The binder covers a largely helical surface of a DUF3775 domain-containing protein from Ectothiorhodospiraceae, where a run of glutamates lies among leucine, proline and tryptophan side chains. All structures and effects described here come from computation, with no laboratory measurement behind them.

Target sequence: MLQISPNLVCWFISHVREFHAQEDVMLPDEPDHQNETWIDEALEEHADNVVYLELKNTVEELEPELQANMVALMWLGRGDYSEDEWDLALEEAKSNWTPRTADYLLATPMGADYLAEGLAMLGHSCEDD

Starting antibody Fv: VH: QVQLVQSGSELKKPGASVKVSCKASGYDFTSHNMHWVRQAPGQGLEWMGWIDVVFETETYADDFKGRFVFSLDTSVSTAYLQISSLKAEDTAVYYCARRDRRKYVLDYWGQGTLVTVSS VL: DIVMTQSPLSLPVTPGEPASISCKSSQSYLSNDNGDYYLAWYLQKPGQSPQLLIYWANNRFSGVPDRFSGSGSGTDFTLKISRVEAEDVGVYYCKQDLFDQAFGQGTKLEIK

The two are predicted to dock like this:
């Protein structure tokens, strides 16, 4: 069962789309398995980006369990897990949790779309217009 | 400096309700989430759950889903635990504890509130 | 759910001698690539609320005497007191703080 508020996830989705749509934001492809070095470089490029900082701070102030909910939701929407495998996805997200989880979510180029699809798989929707 | 001051002990009958308060001082109340811990007489510590002080969203341990409700009044920097339909087995000391944002420990604790439920 | 198992549950100690308390978790949650474990130790002295002693398995919280030390990895953790003092009496709890919040059963340290 999803523990994080769907409304908070919807807020995050809209703001990640805003951040990713900014002209000077460049993100790596997910398939090449970027490491923490890339995340550190991205932080330097966006150290004064207001949307990025707001997103990062909001996620980092969440309890780790709720951060893991967001990662598992993204993996559901990415297709790594089916909707009846929520508990498995969440357990894996907990096992892979790091203090850099906010950066992982923000650095994932399709992250907002994956989160939205994951919500839909669990019976929640954001009203996208 | 950082202090969590809880309301006084309560003596209740089965079926009644109780509301325990936890007033914080010495820090920005919205900067740290609040956890609740139960200790039945002569027993160990039992984690009950927590409340997000910014979004007011609660998480409960499985044994505490139902009759236990966490809430806040940020205007007076106070967290609350309400227990409805009290049972004799709810007799315990209830602690509030502040969650550190990075270490994730419970770094400051209230003095505890004894709730006694007897016929 | 994680089960945190402490041993011994009762620990009588002569003042000035060392003490050691074991905590074992039913699951391992590695918290990051640095190997930091989100395991904490708390002391509840008689008639008091619990107080934090150790965070991240081996870091002393502010104001905790250096006779207290923590160690361990994976699922096995240890709290050591190099020389027990009378003020150290109470019940010691380990707790996993990251996921599946759980306290150990407690270890009652007594002066014999």
């Amino acid at each position: 069962m999803l523990q994080i508020s769907p409304n908070l996830v919807c807020w995050f989705i809209s703001h990640v789309r805003e951040f990713h749509a900014q002209e000077d934001v460049m993100l790596p492809d997910e398939p090449d398995h970027q490491n923490e070095t890339w995340i550190d470089e991205a932080l330097e490029e966006h150290a004064d980006n207001v949307v990025y900082l707001e997103l990062k701070n909001t996620v980092e102030e969440l309890e780790p369990e709720l951060q893991a909910n967001m990662v598992a939701l993204m993996w559901l929407g990415r297709g790594d897990y089916s909707e009846d495998e929520w508990d498995l996805a969440l357990e894996e997200a907990k096992s892979n949790w790091t203090p850099r989880t906010a950066d992982y979510l923000l650095a994932t180029p399709m992250g907002a779309d994956y989160l939205a699809e994951g919500l839909a798989m669990l019976g929640h929707s954001c009203e996208d217009d | 400096q950082v202090q969590l001051v809880q309301s006084g002990s309560e003596l209740k009958k089965p079926g009644a309700s109780v509301k325990v308060s936890c007033k914080a001082s010495g820090y920005d109340f919205t900067s740290h989430n609040m956890h609740w811990v139960r200790q039945a007489p002569g027993q160990g510590l039992e984690w009950m759950g927590w409340i997000d002080v910014v979004f007011e969203t609660e998480t409960y341990a499985d044994d505490f889903k139902g009759r236990f409700v966490f809430s806040l009044d940020t205007s007076v920097s106070t967290a609350y635990l309400q227990i409805s339909s009290l049972k004799a087995e709810d007799t315990a000391v209830y602690y509030c504890a502040r969650r550190d944002r990075r270490k994730y420990v419970l770094d400051y604790w209230g003095q505890g509130t004894l709730v006694t439920v007897s016929s | 759910d994680i089960v945190m198992t402490q041993s011994p549950l009762s620990l009588p100690v002569t003042p000035g001698e060392p003490a050691s308390i074991s905590c074992k978790s039913s699951q391992s949650y590695l918290s990051n690539d640095n190997g930091d474990y989100y395991l904490a130790w708390y002391l509840q002295k008689p008639g008091q609320s619990p107080q934090l002693l150790i965070y991240w398995a081996n870091n002393r919280f502010s104001g905790v005497p250096d006779r207290f030390s923590g160690s361990g990895s994976g699922t096995d953790f240890t709290l050591k007191i190099s020389r027990v003092e009378a003020e150290d009496v109470g019940v010691y709890y380990c707790k996993q703080d990251l996921f599946d919040q759980a306290f150990g059963q407690g270890t009652k340290l007594e002066i014999k």

Residues are numbered sequentially along each chain, and the antibody's are marked heavy or light. Each mutant is compared with the parent sequence, the best design up to that point.

## Mutant 1

Heavy Phe55Trp + heavy Arg102Lys + light Tyr29Arg changes three loops. Heavy Phe55 rests on target Leu8, heavy Arg102 forms a salt bridge with target Glu60, and light Tyr29 grazes target Lys94.

Computed binding goes up, and all three swaps enter the parent sequence. The tryptophan stays on Leu8, the lysine only brushes Glu60, and the arginine finds no stable partner. Heavy Thr57 gains target Ser5, while heavy Tyr104 loses target Trp97. The larger ring may cover Leu8 better, but no swap can be credited individually.

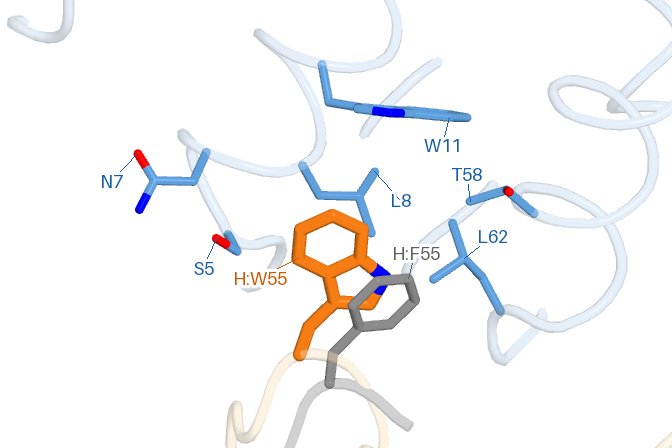
Heavy Phe55Trp near target Leu8 and Trp11, with the old side chain gray, the new one orange and target residues blue. Only one of the repeated predictions is pictured each time, with dashes for its possible hydrogen bonds; the text goes by what most predictions agree on, which may be fewer bonds.

## Mutant 2

Light Arg29Met + light Asp33Lys + light Phe99Ser replaces an unengaged arginine, an aspartate near target Glu36 and Pro99, and a ring lying against target Pro64, Glu65, Lys94 and Trp97.

The combination is predicted to be very harmful, and no reliable binding pose emerges. Losing the ring's broad nonpolar contact is a plausible cause, though the other swaps may contribute.

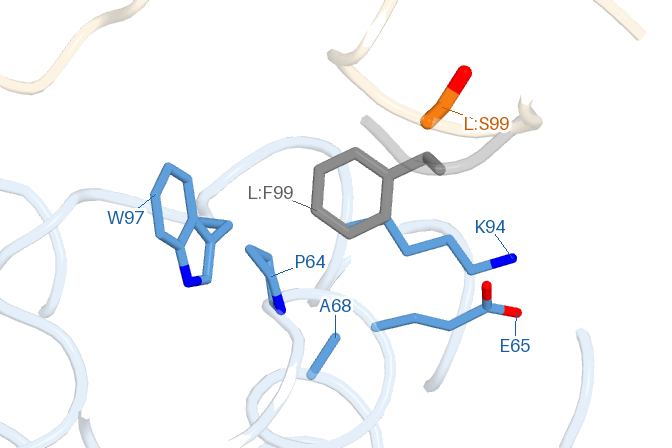
Light Phe99Ser, overlaid on the parent's pose, with target Pro64, Glu65, Lys94 and Trp97.

## Mutant 3

In heavy Arg99Phe + heavy Tyr104Thr + light Tyr38Lys, the outgoing arginine pairs with target Glu63, while the heavy and light tyrosines touch target Pro64 and Trp97, respectively.

This mutant underperforms badly in silico and cannot be placed with confidence. Removing a charge pair and two aromatic contacts together may leave too little to anchor it.

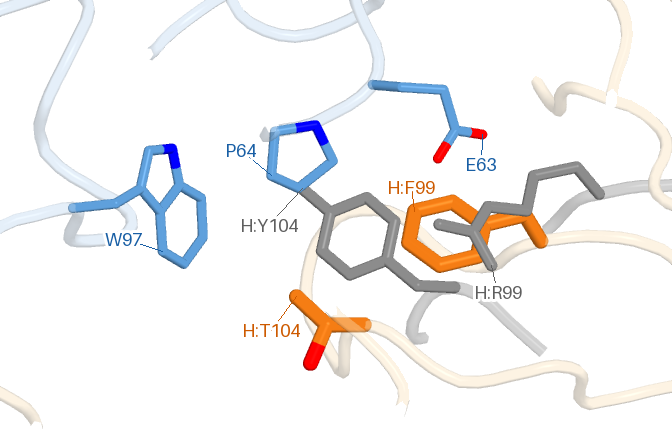
Heavy Arg99Phe + heavy Tyr104Thr beside target Glu63, Pro64 and Trp97.

## Mutant 4

Heavy Trp55Met + heavy Arg99Tyr + heavy Tyr104Val alters the residues touching target Leu8, Glu63 and Pro64, in that order.

Computed binding goes down sharply, again leaving the pose uncertain. Like phenylalanine, tyrosine cannot supply the arginine's charge, but heavy Tyr104 is also lost in both mutants, so the blame cannot be apportioned.

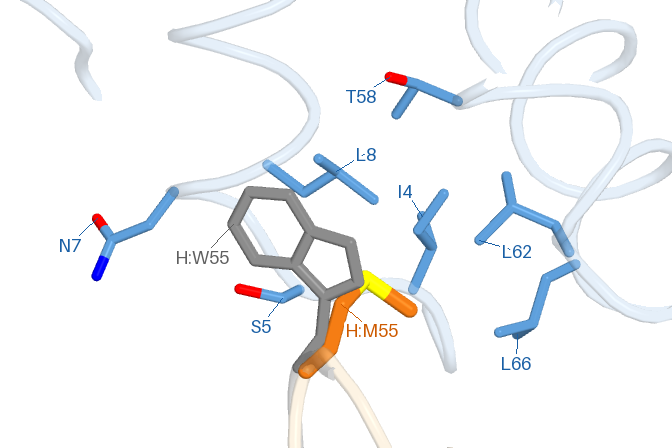
Heavy Trp55Met near target Leu8, Leu62 and Leu66.

## Mutant 5

Heavy Val54Lys changes a CDR-H2 residue that has no consistent contact with the target.

The swap is predicted to be helpful and joins the parent sequence. The lysine forms a salt bridge with target Glu61, suggesting that its length and charge put an idle position to use. In addition, heavy His35 hydrogen-bonds to target Glu63, heavy Arg101 lies against Glu61, and heavy Tyr104 regains target Trp97.

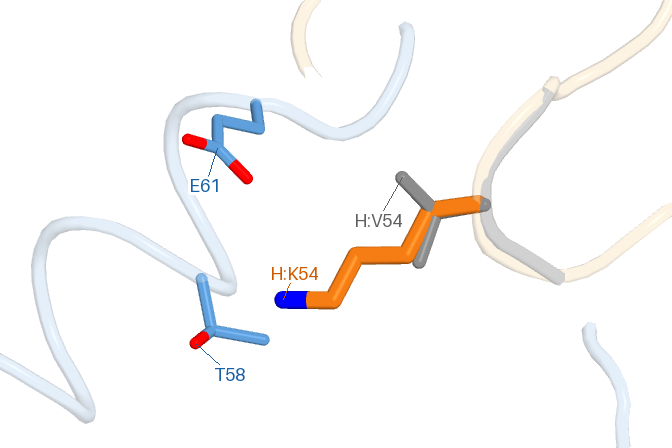
Heavy Val54Lys with target Thr58 and Glu61.

## Mutant 6

Heavy Trp55Met + heavy Tyr104Leu + light Ser31Asp comes next. In the current parent, the tryptophan covers target Leu8 and Trp11. The tyrosine lies on target Pro64 and Trp97 and hydrogen-bonds to Gln67, while the serine hydrogen-bonds to the Trp97 backbone.

These swaps are expected to hurt. Methionine keeps only Leu8, leucine keeps only Pro64, and aspartate touches target Thr98 instead. The heavy His35 bond to target Glu63 also disappears. Smaller nonpolar side chains seem to replace the rings only partly, although the aspartate may share responsibility.

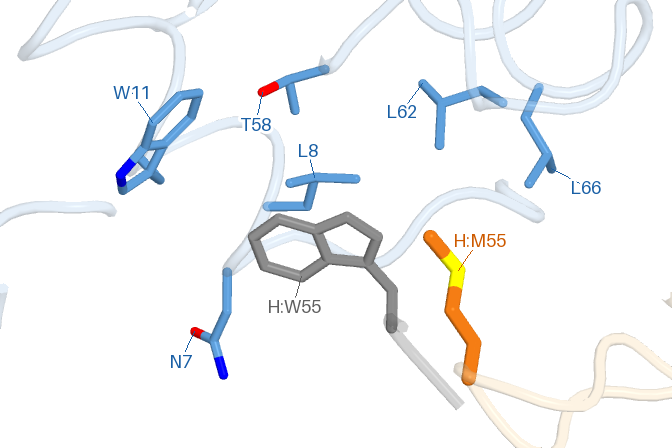
Heavy Trp55Met with target Leu8 and Trp11.

## Mutant 7

Heavy Tyr104Ala, on its own, removes the CDR-H3 ring that meets target Pro64, Gln67 and Trp97.

Computed binding goes down steeply. Alanine holds none of these contacts, and heavy Trp55 loses target Trp11. A methyl group presumably cannot span the gap or replace the hydrogen bond.

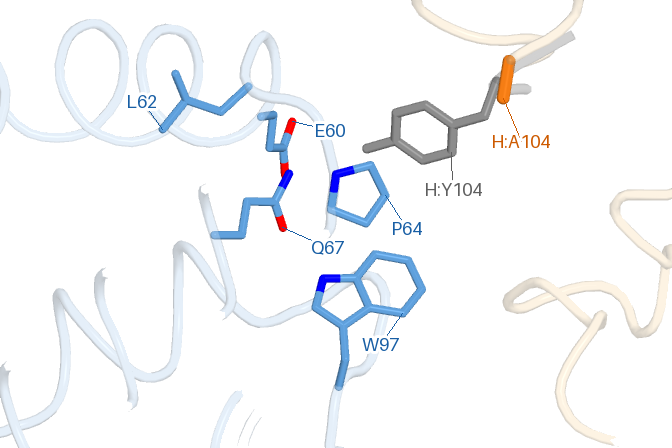
Heavy Tyr104Ala facing target Pro64, Gln67 and Trp97.

## Mutant 8

Heavy Trp55Tyr puts a single ring in place of the indole covering target Leu8 and Trp11.

The mutant underperforms in silico. Tyrosine keeps Leu8 but trades Trp11 for target Leu62. Heavy His35 loses its bond to target Glu63, and heavy Arg101 no longer packs against target Glu61. Aromatic character alone appears insufficient, and the indole's breadth probably matters.

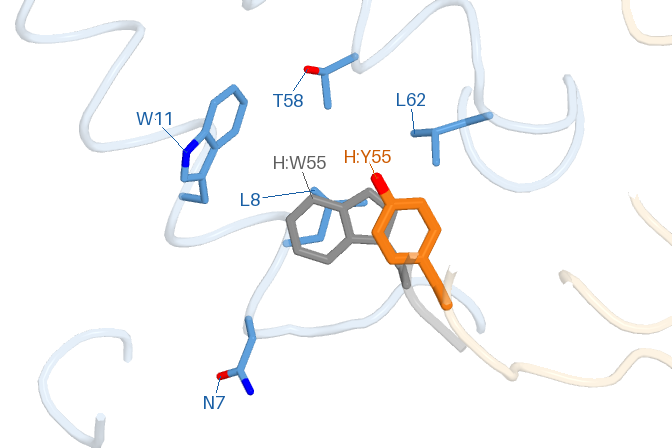
Heavy Trp55Tyr among target Leu8, Trp11 and Leu62.

## Mutant 9

Heavy Asn33Trp enlarges a CDR-H1 residue that hydrogen-bonds to target Glu63.

The swap is expected to hurt severely. Tryptophan does touch target Glu61, Leu62, Glu63 and Leu66, and bonds to the Glu61 backbone, but the bond to Glu63 is gone. The added contact evidently fails to compensate, perhaps because the bulky ring crowds a carboxylate that needs polar partners.

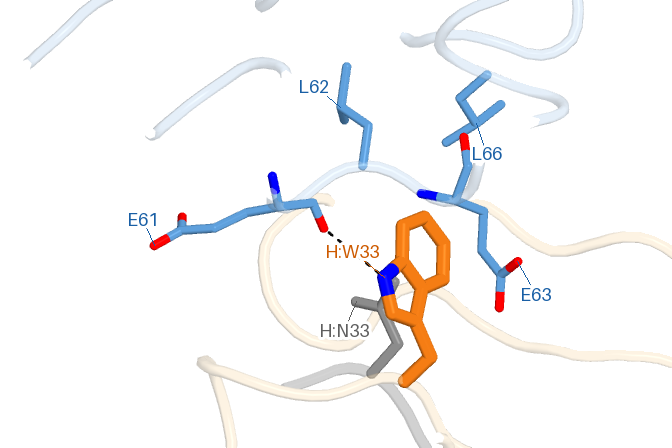
Heavy Asn33Trp against target Glu61, Leu62, Glu63 and Leu66.

## Mutant 10

Heavy Tyr104Gly strips away the whole side chain contacting target Pro64, Gln67 and Trp97.

It is predicted to be harmful. Glycine makes no lasting contact, which fits a need for the ring. The contacts do not explain why the penalty is smaller than with alanine.

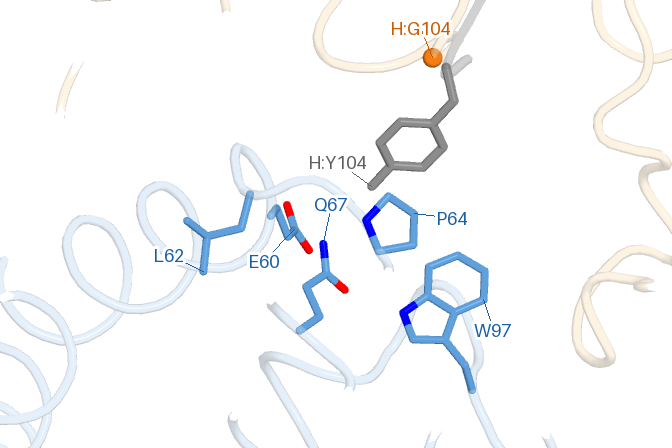
Heavy Tyr104Gly with target Pro64, Gln67 and Trp97.

## Mutant 11

Light Leu98Arg brings a charge to a CDR-L3 position resting on target Pro64 and Trp97.

The swap is predicted to be harmless but offers no clear gain, so the parent keeps leucine. Arginine retains only Trp97, while heavy Asn33 and heavy Tyr104 gain hydrogen bonds to the backbones of target Glu61 and Glu60, respectively. These gains may offset the loss.

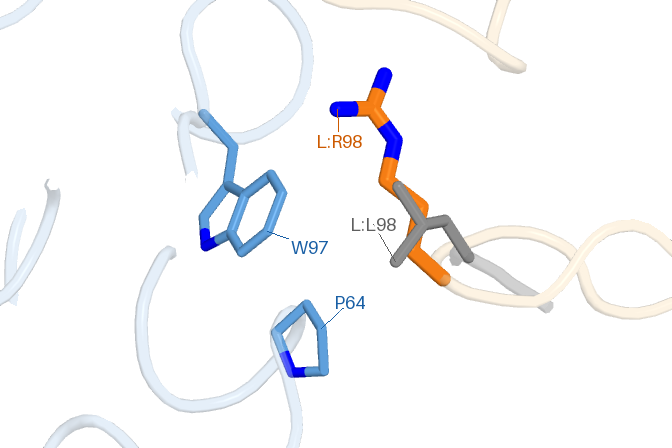
Light Leu98Arg beside target Pro64 and Trp97.

## Mutant 12

Heavy Trp55Val places a short, branched side chain where the indole meets target Leu8 and Trp11.

Computed binding goes down. Valine seems too short to reach either residue. Heavy His35 also loses its bond to target Glu63, and heavy Arg101 its salt bridge to target Glu61, hinting that the indole steadies neighbouring loops.

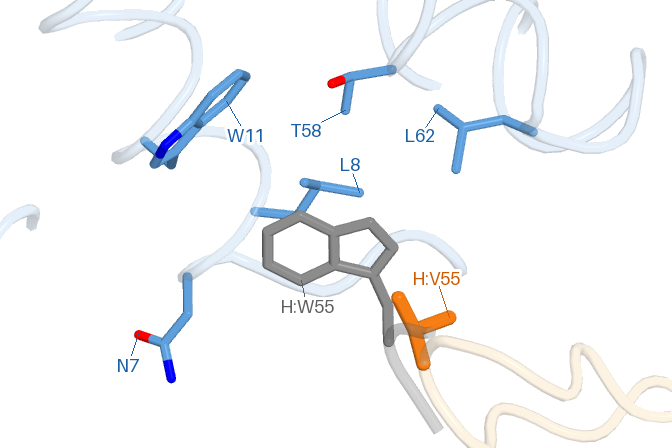
Heavy Trp55Val near target Leu8 and Trp11.

## Mutant 13

Heavy Tyr104Gln substitutes a flexible amide for the ring that packs against target Pro64 and Trp97 and bonds to Gln67.

This mutant underperforms in silico. Glutamine keeps only Pro64 and, despite its polarity, misses Gln67. The site appears to need tyrosine's reach and flat face.

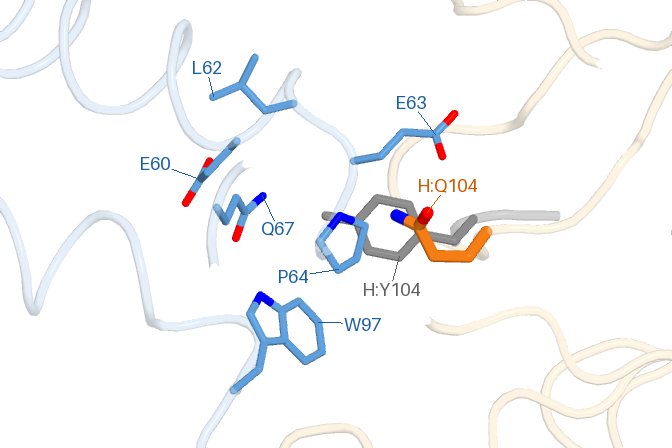
Heavy Tyr104Gln with target Pro64, Gln67 and Trp97.

## Mutant 14

Heavy Asn33Lys + heavy Trp55Leu + light Phe99Asp changes three contact points. The asparagine bonds to target Glu63, the tryptophan covers target Leu8 and Trp11, and the phenylalanine touches target Pro64, Glu65, Lys94 and Trp97.

The set is predicted to be very harmful, yielding no trustworthy pose. Two rings are lost, and the aspartate could be repelled by Glu65, but the individual effects are unresolved.

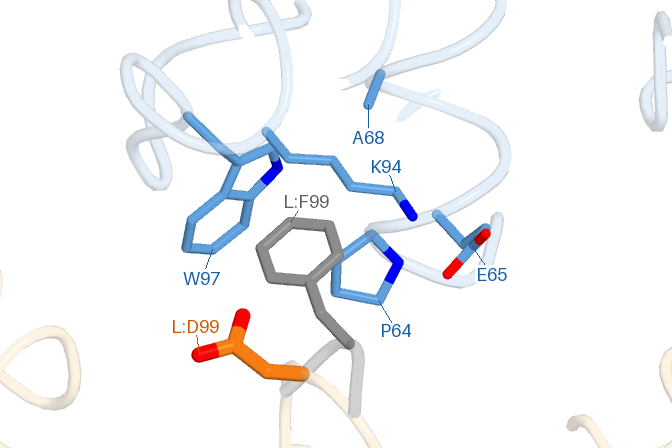
Light Phe99Asp, overlaid on the parent's pose, with target Pro64, Glu65, Lys94 and Trp97.

## Mutant 15

Heavy Thr57Ile makes a CDR-H2 residue touching target Ser5 larger and nonpolar.

The mutant outperforms its parent in silico, and the swap is kept. Isoleucine retains Ser5 and reaches target Leu66, probably extending the hydrophobic contact made by heavy Trp50. Heavy Asn33 and heavy Tyr104 also gain backbone hydrogen bonds with target Glu61 and Glu60, respectively.

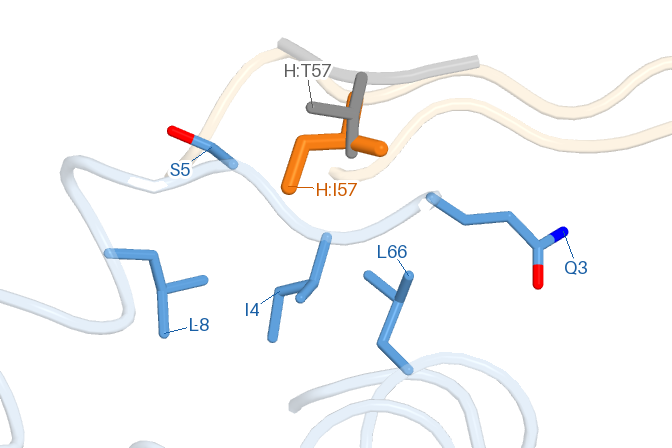
Heavy Thr57Ile near target Ser5, Leu8 and Leu66.

## What the predictions favor

The best design is mutant 15, carrying heavy Val54Lys + heavy Phe55Trp + heavy Thr57Ile + heavy Arg102Lys + light Tyr29Arg. Its predicted binding is far better than that of the starting Fv, and its interface is modelled with confidence.

Final sequence: VH: QVQLVQSGSELKKPGASVKVSCKASGYDFTSHNMHWVRQAPGQGLEWMGWIDVKWEIETYADDFKGRFVFSLDTSVSTAYLQISSLKAEDTAVYYCARRDRKKYVLDYWGQGTLVTVSS VL: DIVMTQSPLSLPVTPGEPASISCKSSQSRLSNDNGDYYLAWYLQKPGQSPQLLIYWANNRFSGVPDRFSGSGSGTDFTLKISRVEAEDVGVYYCKQDLFDQAFGQGTKLEIK

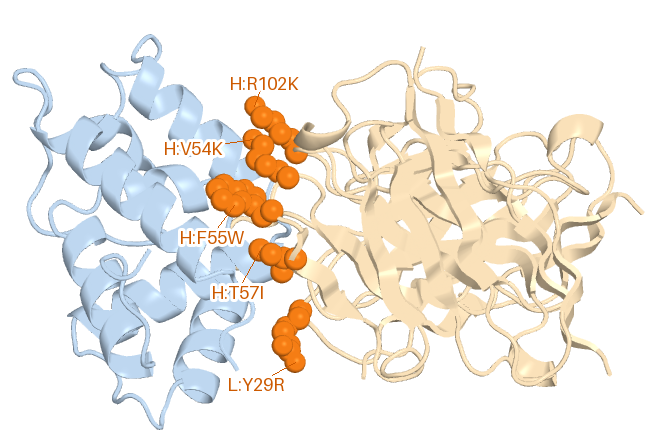
The whole final complex, with the target pale blue, the binder pale orange and side chains that differ from the start as orange spheres.

The predictions favor positive and polar partners for the target's glutamates. Heavy Lys102 pairs with Glu60, heavy Lys54 and Arg101 with Glu61, and heavy Arg99 with Glu63, which also takes hydrogen bonds from heavy Asn33 and His35. Light Arg29 reaches target Glu91, although its own contribution is untested.

On either side, the models favor large nonpolar side chains. Heavy Trp55 covers target Leu8 and Trp11, and heavy Trp50 and Ile57 meet target Leu66. Heavy Tyr104 and light Tyr38, Leu98 and Phe99 gather around the target's Pro64 and Trp97 patch, where light position 98 also tolerates arginine.

The changes to avoid are shrinking heavy Trp55 or Tyr104 and putting a bulky ring at heavy position 33. Replacing heavy Arg99 or light Phe99 also looks risky, though that evidence comes only from combined swaps.